# Reading a minibinder interface on a DUF4136 protein

The surface covered by this binder is a stretch of β-strands bordered by helices and loops, with aromatic, polar and charged side chains. It belongs to a DUF4136 domain-containing protein from Prevotella, of which our sequence may be a single domain.

Target sequence: MRFLKLMLIAILMVGFASSANAKGYQPAKLYMFGFAASFNDSTVFFTDIQEVNAYVKNDRNHFLADRSVYSYQLRSYLQTTGRSLHPTCVTMYATTRKEAEKKYARLKKKYMPILKGKAKGTNRYFIETIPVSEFTYTVSEPVEQEETQPSR

The helical, 69-residue starting binder: SNDDDAEIEAEVHKKVVKSAVKQIKEELENKGKPITEKNILKIIERRKKVSVWEIALEKYKDEIVKALQ

Here is the predicted structure of the unmutated complex.
Amino acid sequence: MRFLKLMLIAILMVGFASSANAKGYQPAKLYMFGFAASFNDSTVFFTDIQEVNAYVKNDRNHFLADRSVYSYQLRSYLQTTGRSLHPTCVTMYATTRKEAEKKYARLKKKYMPILKGKAKGTNRYFIETIPVSEFTYTVSEPVEQEETQPSR
Amino acid sequence: SNDDDAEIEAEVHKKVVKSAVKQIKEELENKGKPITEKNILKIIERRKKVSVWEIALEKYKDEIVKALQ
Repeated sequence: MRFLKLMLIAILMVGFASSANAKGYQPAKLYMFGFAASFNDSTVFFTDIQEVNAYVKNDRNHFLADRSVYSYQLRSYLQTTGRSLHPTCVTMYATTRKEAEKKYARLKKKYMPILKGKAKGTNRYFIETIPVSEFTYTVSEPVEQEETQPSR
Repeated sequence: SNDDDAEIEAEVHKKVVKSAVKQIKEELENKGKPITEKNILKIIERRKKVSVWEIALEKYKDEIVKALQ
């Protein structure tokens, strides 16, 4: 057995990993937050804006890969901590913190008009903020459809 | 960007309708009431008074009714 066989195996393993990243997705630092609410109650949850070294599709739109997986992480957190049984969770993100903050404010404006009407001193919604010390997203490394392709 | 807003609105639309359909069906079945437009709309109007999703429930209420029938 030659040392060359071990080097070829190592090269294949490295090439396999590099090929998955190069073909469909690219890393991107995103400013991410979650919003969650239930059909059945008046509690709304916001996470803090977090930096996530995530992945975006390698195309002209650069949409977040596995966006639904991040939404599931927040849902799982809310369910397992007993804070919400059936939350509808939405994942928001931007490439800058300032843009993420704009999306946060726009979400409040667009979908929660009662919060805008608090000038009367009554608010029917209970707003709970989830700090990063309690909930942090775990990066989802997307699986390329050709991730397990044979040796190239 | 504006493309992100459309994607977010589509995600909210899909999730709110799915959640409403599931929970309205369960409530009517638990109460032994028939799944009719009248009974569906009663639940939607009641939940709009307390739900964060008030605007979405009003916007998509016809879709929710159709999905349950």

All structures and binding changes here come from a computational model, and none is measured. Each design makes replacements in the parent sequence, meaning the best binder so far. The starting binder cannot be placed reliably on the target.

## Val52Ile

Bearing Val52Ile, the binder is predicted to bind less strongly. This loop replacement adds a methylene group, but neither version docks convincingly, so contacts offer no explanation. Val52 stays.

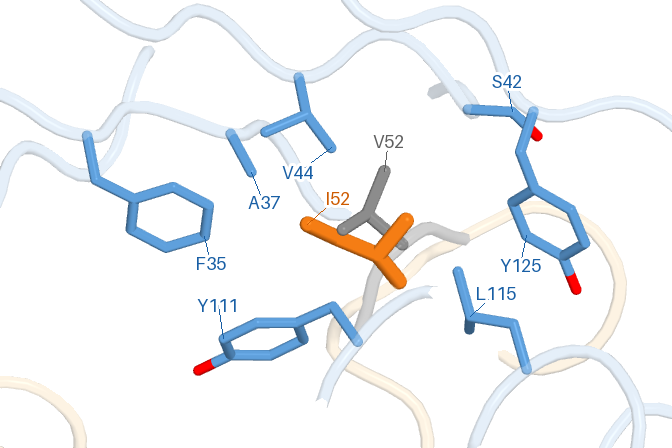
Val52Ile near target Phe35, Val44 and Tyr111, with the old side chain gray, the new one orange and target residues blue. The close-ups each come from a single predicted structure, whose polar contacts are dashed; a bond that most other predictions lack is treated as absent in the text.

## Ala20Ile/Ile24Lys

With Ala20Ile/Ile24Lys, modelled binding gets worse. The first helix gains bulk at one position and charge at another. The pose remains uncertain, neither replacement can be blamed alone, and both are dropped.

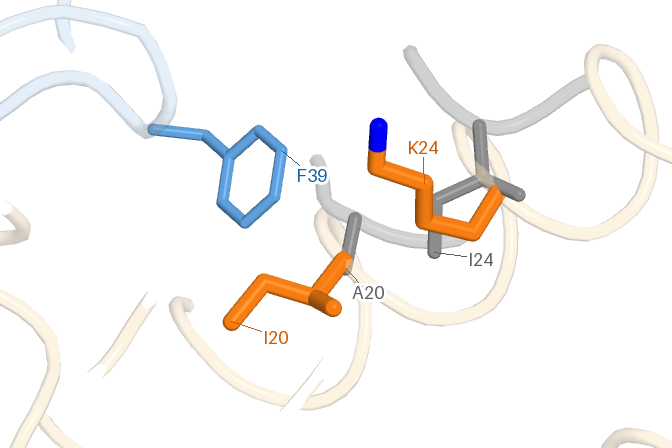
Ala20Ile/Ile24Lys with target Phe39.

## Glu9Asp

When Glu9Asp enters the parent sequence, predicted binding declines. Aspartate keeps the negative charge on the first helix but shortens its reach. Without a reliable pose the cause is unclear, and Glu9 stays.

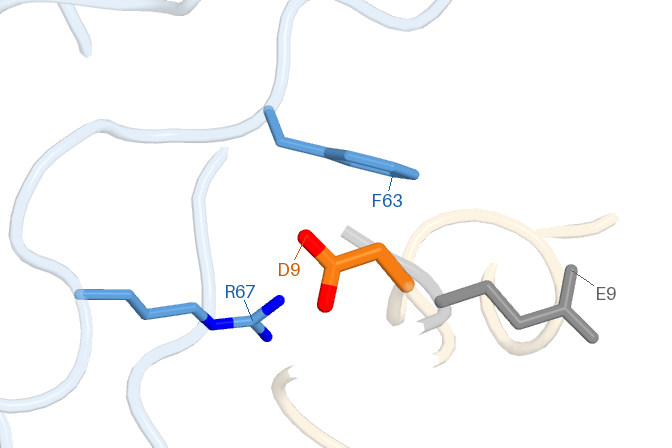
Glu9Asp near target Phe63 and Arg67, with the old binder laid onto the new pose.

## Ile55Val

Per the model, Ile55Val probably enhances recognition of the target. The complex now has a readable pose, although the smaller side chain, in the third helix, makes no consistent target contact. Its effect may be indirect. This design becomes the parent sequence.

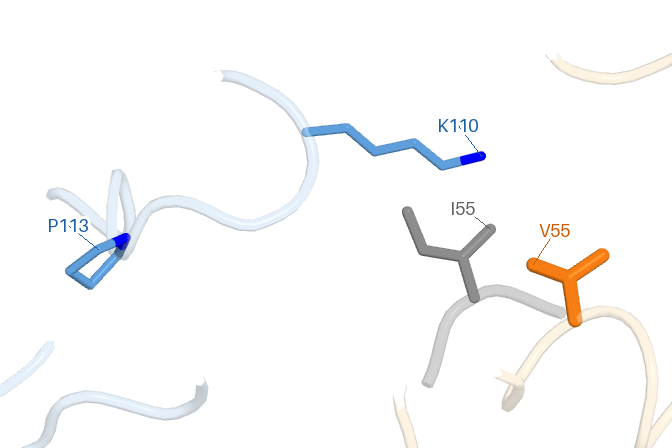
Ile55Val near target Lys110 and Pro113.

## Lys15Phe/Arg47Trp

If the binder takes on Lys15Phe/Arg47Trp, its engagement will likely be greatly enhanced. Lys15 lies against target Thr88 and hydrogen-bonds to Ser71 and the Cys89 backbone, whereas Phe15 rests on Ser68 and Ser71. In the second helix, Trp47 keeps arginine's contact with target Phe39 and adds a hydrogen bond to Asn40.

Elsewhere, binder Val16 reaches Phe39, while binder Asp5 loses its salt bridge to target Lys110. Aromatic rings may be easier to bury here than charges, but the credit belongs to the pair. Both are carried forward.

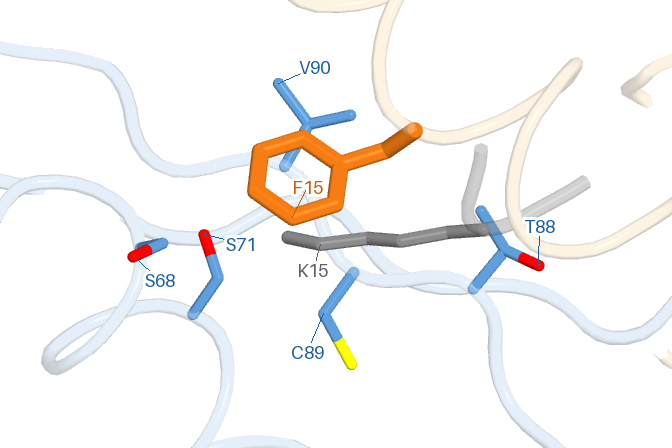
Lys15Phe near target Ser68, Ser71 and Thr88.

## Trp47Lys/Ser51Asn

Predicted binding for Trp47Lys/Ser51Asn is far weaker than for the parent sequence. Lys47 preserves tryptophan's contacts with target Phe39 and Asn40. In the binder's loop, Asn51 bonds to the Phe39 backbone instead of the Ser38 backbone and loses serine's snug fit against Phe39. Binder Phe15 also leaves Ser68 and Ser71, suggesting a wider shift. Neither replacement is kept.

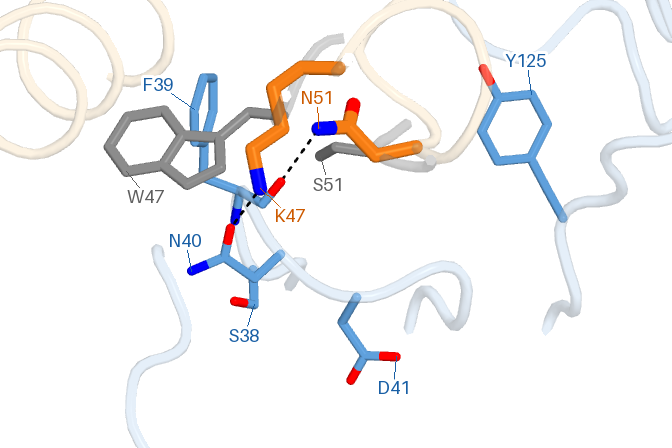
Trp47Lys/Ser51Asn near target Ser38, Phe39 and Asn40.

## Glu7Ile

Carrying Glu7Ile, the binder is expected to bind less strongly. From the first helix, Glu7 forms salt bridges with target Arg67 and Lys103, while isoleucine only grazes Arg67. Leaving those positive charges without this partner plausibly explains the loss, and Glu7 remains.

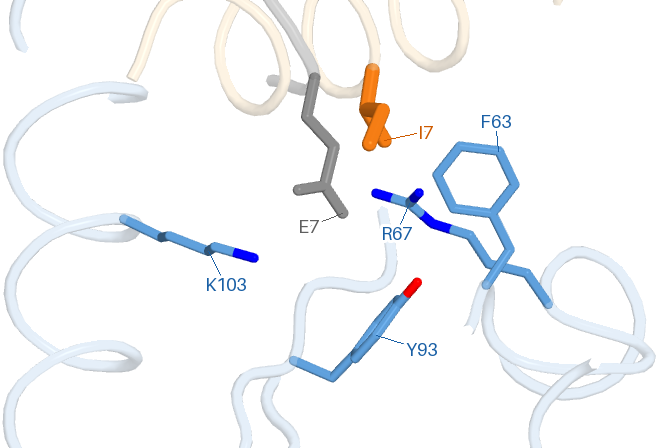
Glu7Ile near target Arg67 and Lys103.

## Trp47Arg/Glu54Lys

For Trp47Arg/Glu54Lys, computed binding gets much worse, and the pose becomes unreliable. Trp47's ring is gone from target Phe39 and Asn40, and the third helix's Glu54, which pairs with target Arg124, reverses charge. Repulsion may contribute, but the effects cannot be separated. Both replacements are discarded.

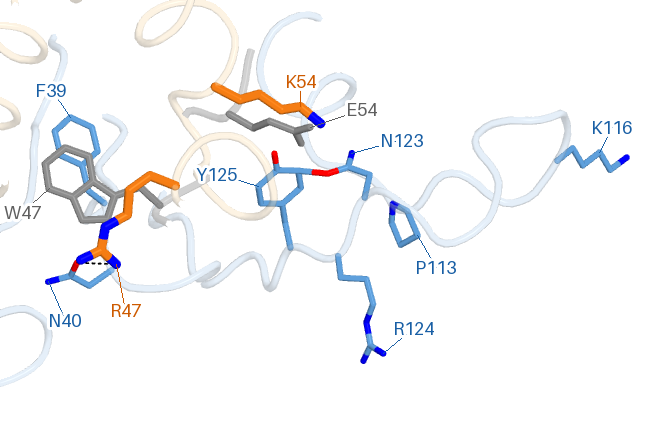
Trp47Arg/Glu54Lys near target Phe39, Asn40 and Arg124.

## Glu11Tyr

When Glu11Tyr is introduced, predicted binding holds about steady. Glu11, in the first helix, forms a salt bridge with target Arg67 and touches Val90 and Met92. Tyrosine instead bonds to the Arg67 backbone and lies against Arg67, Val90 and Thr91, apparently an even trade. The parent sequence keeps Glu11.

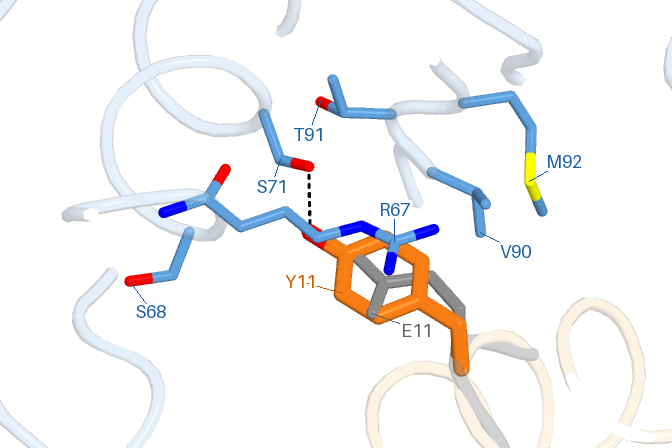
Glu11Tyr near target Arg67, Val90 and Thr91.

## Ala20His

The model suggests that Ala20His severely impairs recognition. Alanine's methyl group sits against target Phe39, and with histidine the binder no longer docks reliably. There is probably too little room for a ring, which would also fit the earlier result involving isoleucine. Ala20 stays.

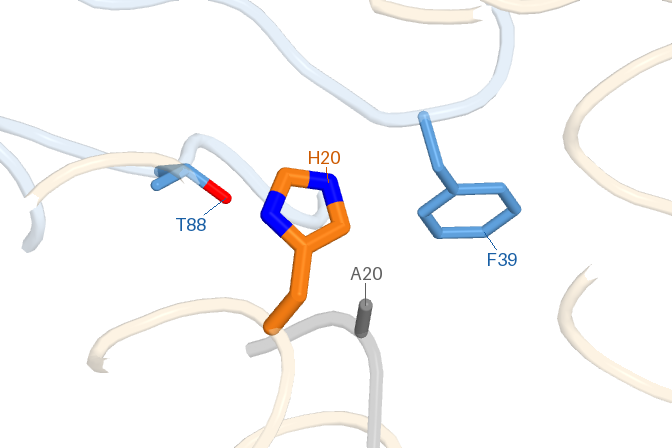
Ala20His near target Phe39 and Thr88.

## Val21Ile

With Val21Ile, engagement will likely be enhanced. Neither side chain at this first-helix position consistently touches the target. However, binder Glu9 gains contact with target Lys110 and binder Val55 with Tyr111, while binder Ile8 leaves Lys103. The extra bulk may subtly adjust how the helices sit. This becomes the parent sequence.

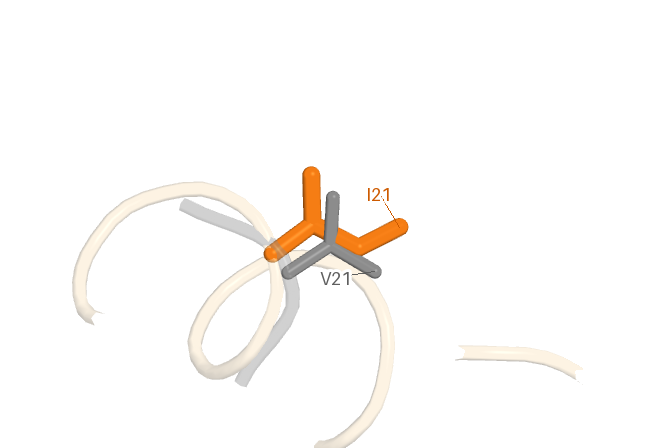
Val21Ile, with no target residue close enough to be drawn.

## Val50Phe/Trp53Glu

Modelled binding for Val50Phe/Trp53Glu is far weaker than for the parent sequence. Val50, in the second helix, fits against target Asn40 and Asp41 and bonds through its backbone to Ser42; phenylalanine only brushes that loop.

Trp53, in the third helix, covers target Phe35, Ala37, Phe39, Thr88 and Val90, whereas glutamate contacts Tyr111 instead. Uncovering this largely hydrophobic patch is probably costly, though position 50 may share the blame. Both replacements are dropped.

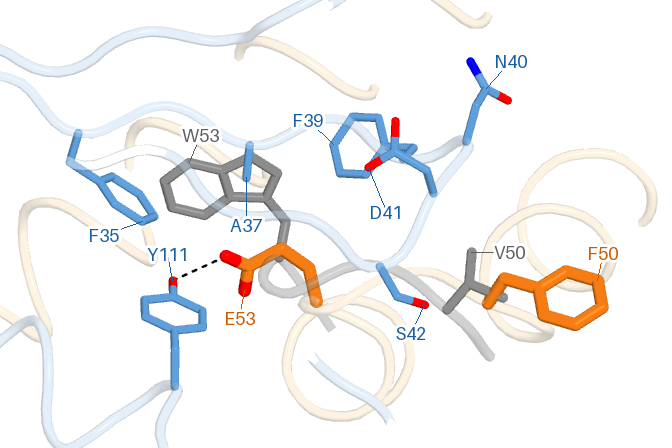
Val50Phe/Trp53Glu near target Phe35, Phe39, Asp41 and Tyr111.

## Gln23Tyr

Bearing Gln23Tyr, the binder is predicted to bind about as strongly as before. Both side chains reach from the first helix to target Phe39, and tyrosine also touches His86. Extra contact evidently need not bring a gain, and Gln23 is retained.

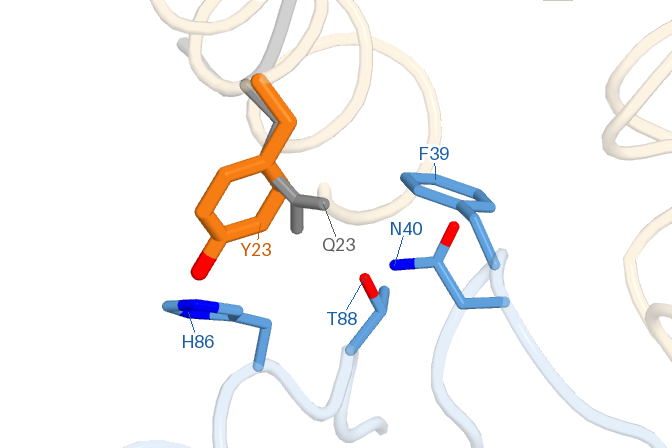
Gln23Tyr near target Phe39 and His86.

## Val12Leu/Lys48Arg

When it comes to Val12Leu/Lys48Arg, predicted binding gets much worse. Val12 rests on target Tyr111, but the longer leucine meets Phe35 and Val90. In the second helix, Lys48 grazes target Arg124, and arginine finds no lasting partner. Binder Glu7, Glu9 and Glu11 all lose contacts, so leucine may displace the first helix, although it is not tested alone. The parent sequence stands.

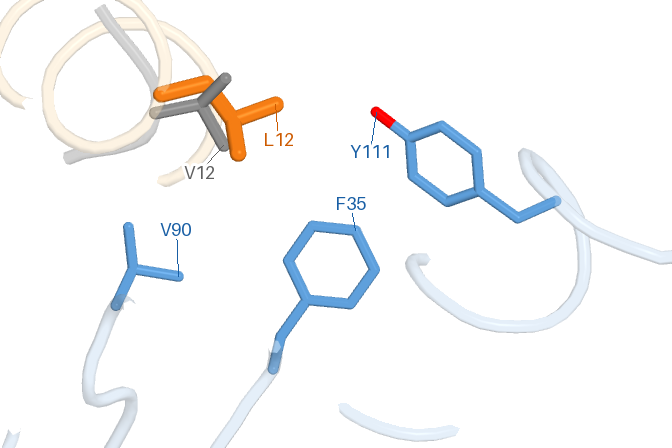
Val12Leu near target Phe35, Val90 and Tyr111.

## Ser51Gly

Once Ser51Gly is introduced, computed binding declines sharply. Glycine makes a backbone hydrogen bond to target Tyr125 but loses serine's bond to the Ser38 backbone and its contact with Phe39, just as asparagine does. Binder Glu9 also parts from target Lys110. The small hydroxyl side chain seems to position this loop, and Ser51 stays.

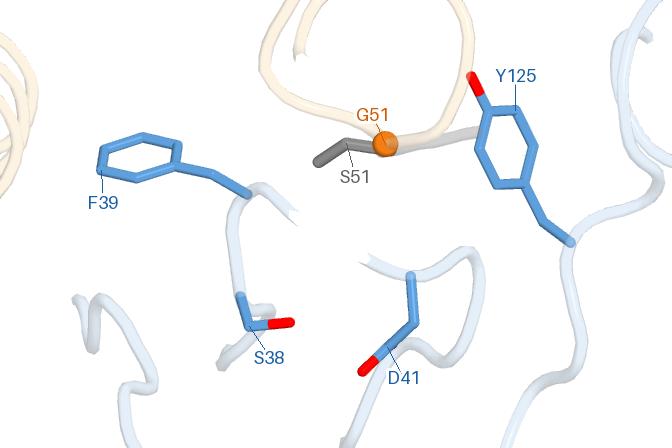
Ser51Gly near target Ser38, Phe39 and Tyr125.

## Glu9Arg

According to the model, Glu9Arg probably impairs recognition. Glu9 forms a salt bridge with target Lys110, while arginine, sharing lysine's charge, makes no stable contact. Together with the aspartate result, this suggests that both charge and reach matter. Glu9 is kept.

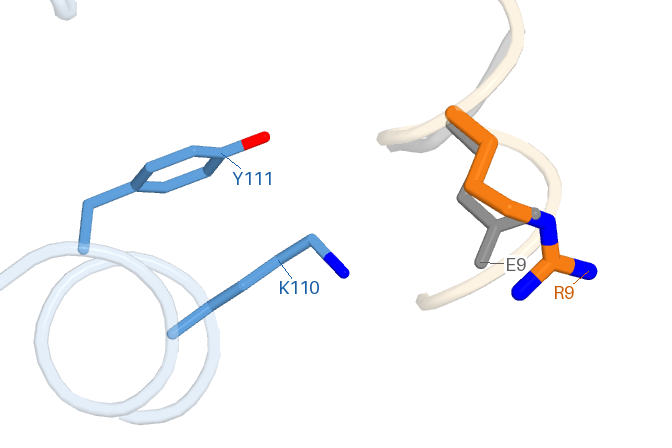
Glu9Arg near target Lys110 and Tyr111.

## What this target wants

The best design carries Lys15Phe/Val21Ile/Arg47Trp/Ile55Val. It has a well-defined modelled interface and is predicted to bind far better than the start.

Its sequence: SNDDDAEIEAEVHKFVVKSAIKQIKEELENKGKPITEKNILKIIERWKKVSVWEVALEKYKDEIVKALQ

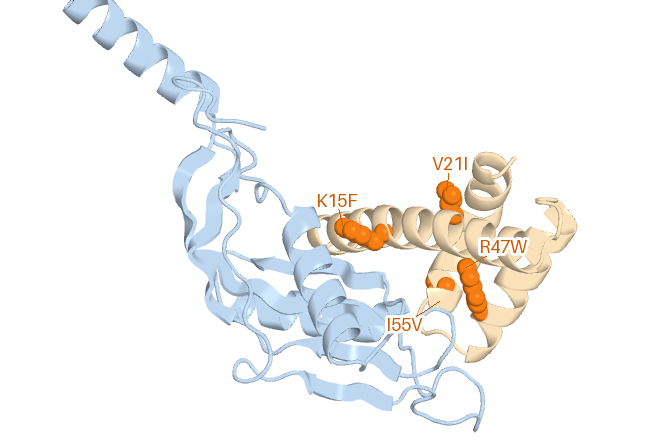
The whole final complex, with the target pale blue, the binder pale orange and side chains that differ from the start as orange spheres.

The predictions favor hydrophobic cover for the target's strands and Phe39 loop. Binder Trp53 spans Phe35, Phe39 and Val90, while Val52 and Val12 meet Tyr111. The aromatic pair is favored too, with Phe15 against target Ser68, Ser71, Tyr72 and Val90, and Trp47 against Phe39 and Asn40. Close to Phe39, small side chains do best: alanine at binder position 20 and serine at 51. Ile21 and Val55 appear to help at least partly indirectly.

Around this center, the predictions favor acidic partners for the target's positive charges: binder Glu7 for Arg67 and Lys103, Glu9 for Lys110 and, less certainly, Glu54 for Arg124. Binder positions 11 and 23 tolerate tyrosine without gain.

The modelled results argue against removing or reversing those three charges, crowding position 20 or losing Ser51's hydroxyl. Enlarging Val12 or Val50 and giving up either tryptophan also look risky, though that evidence comes only from paired replacements.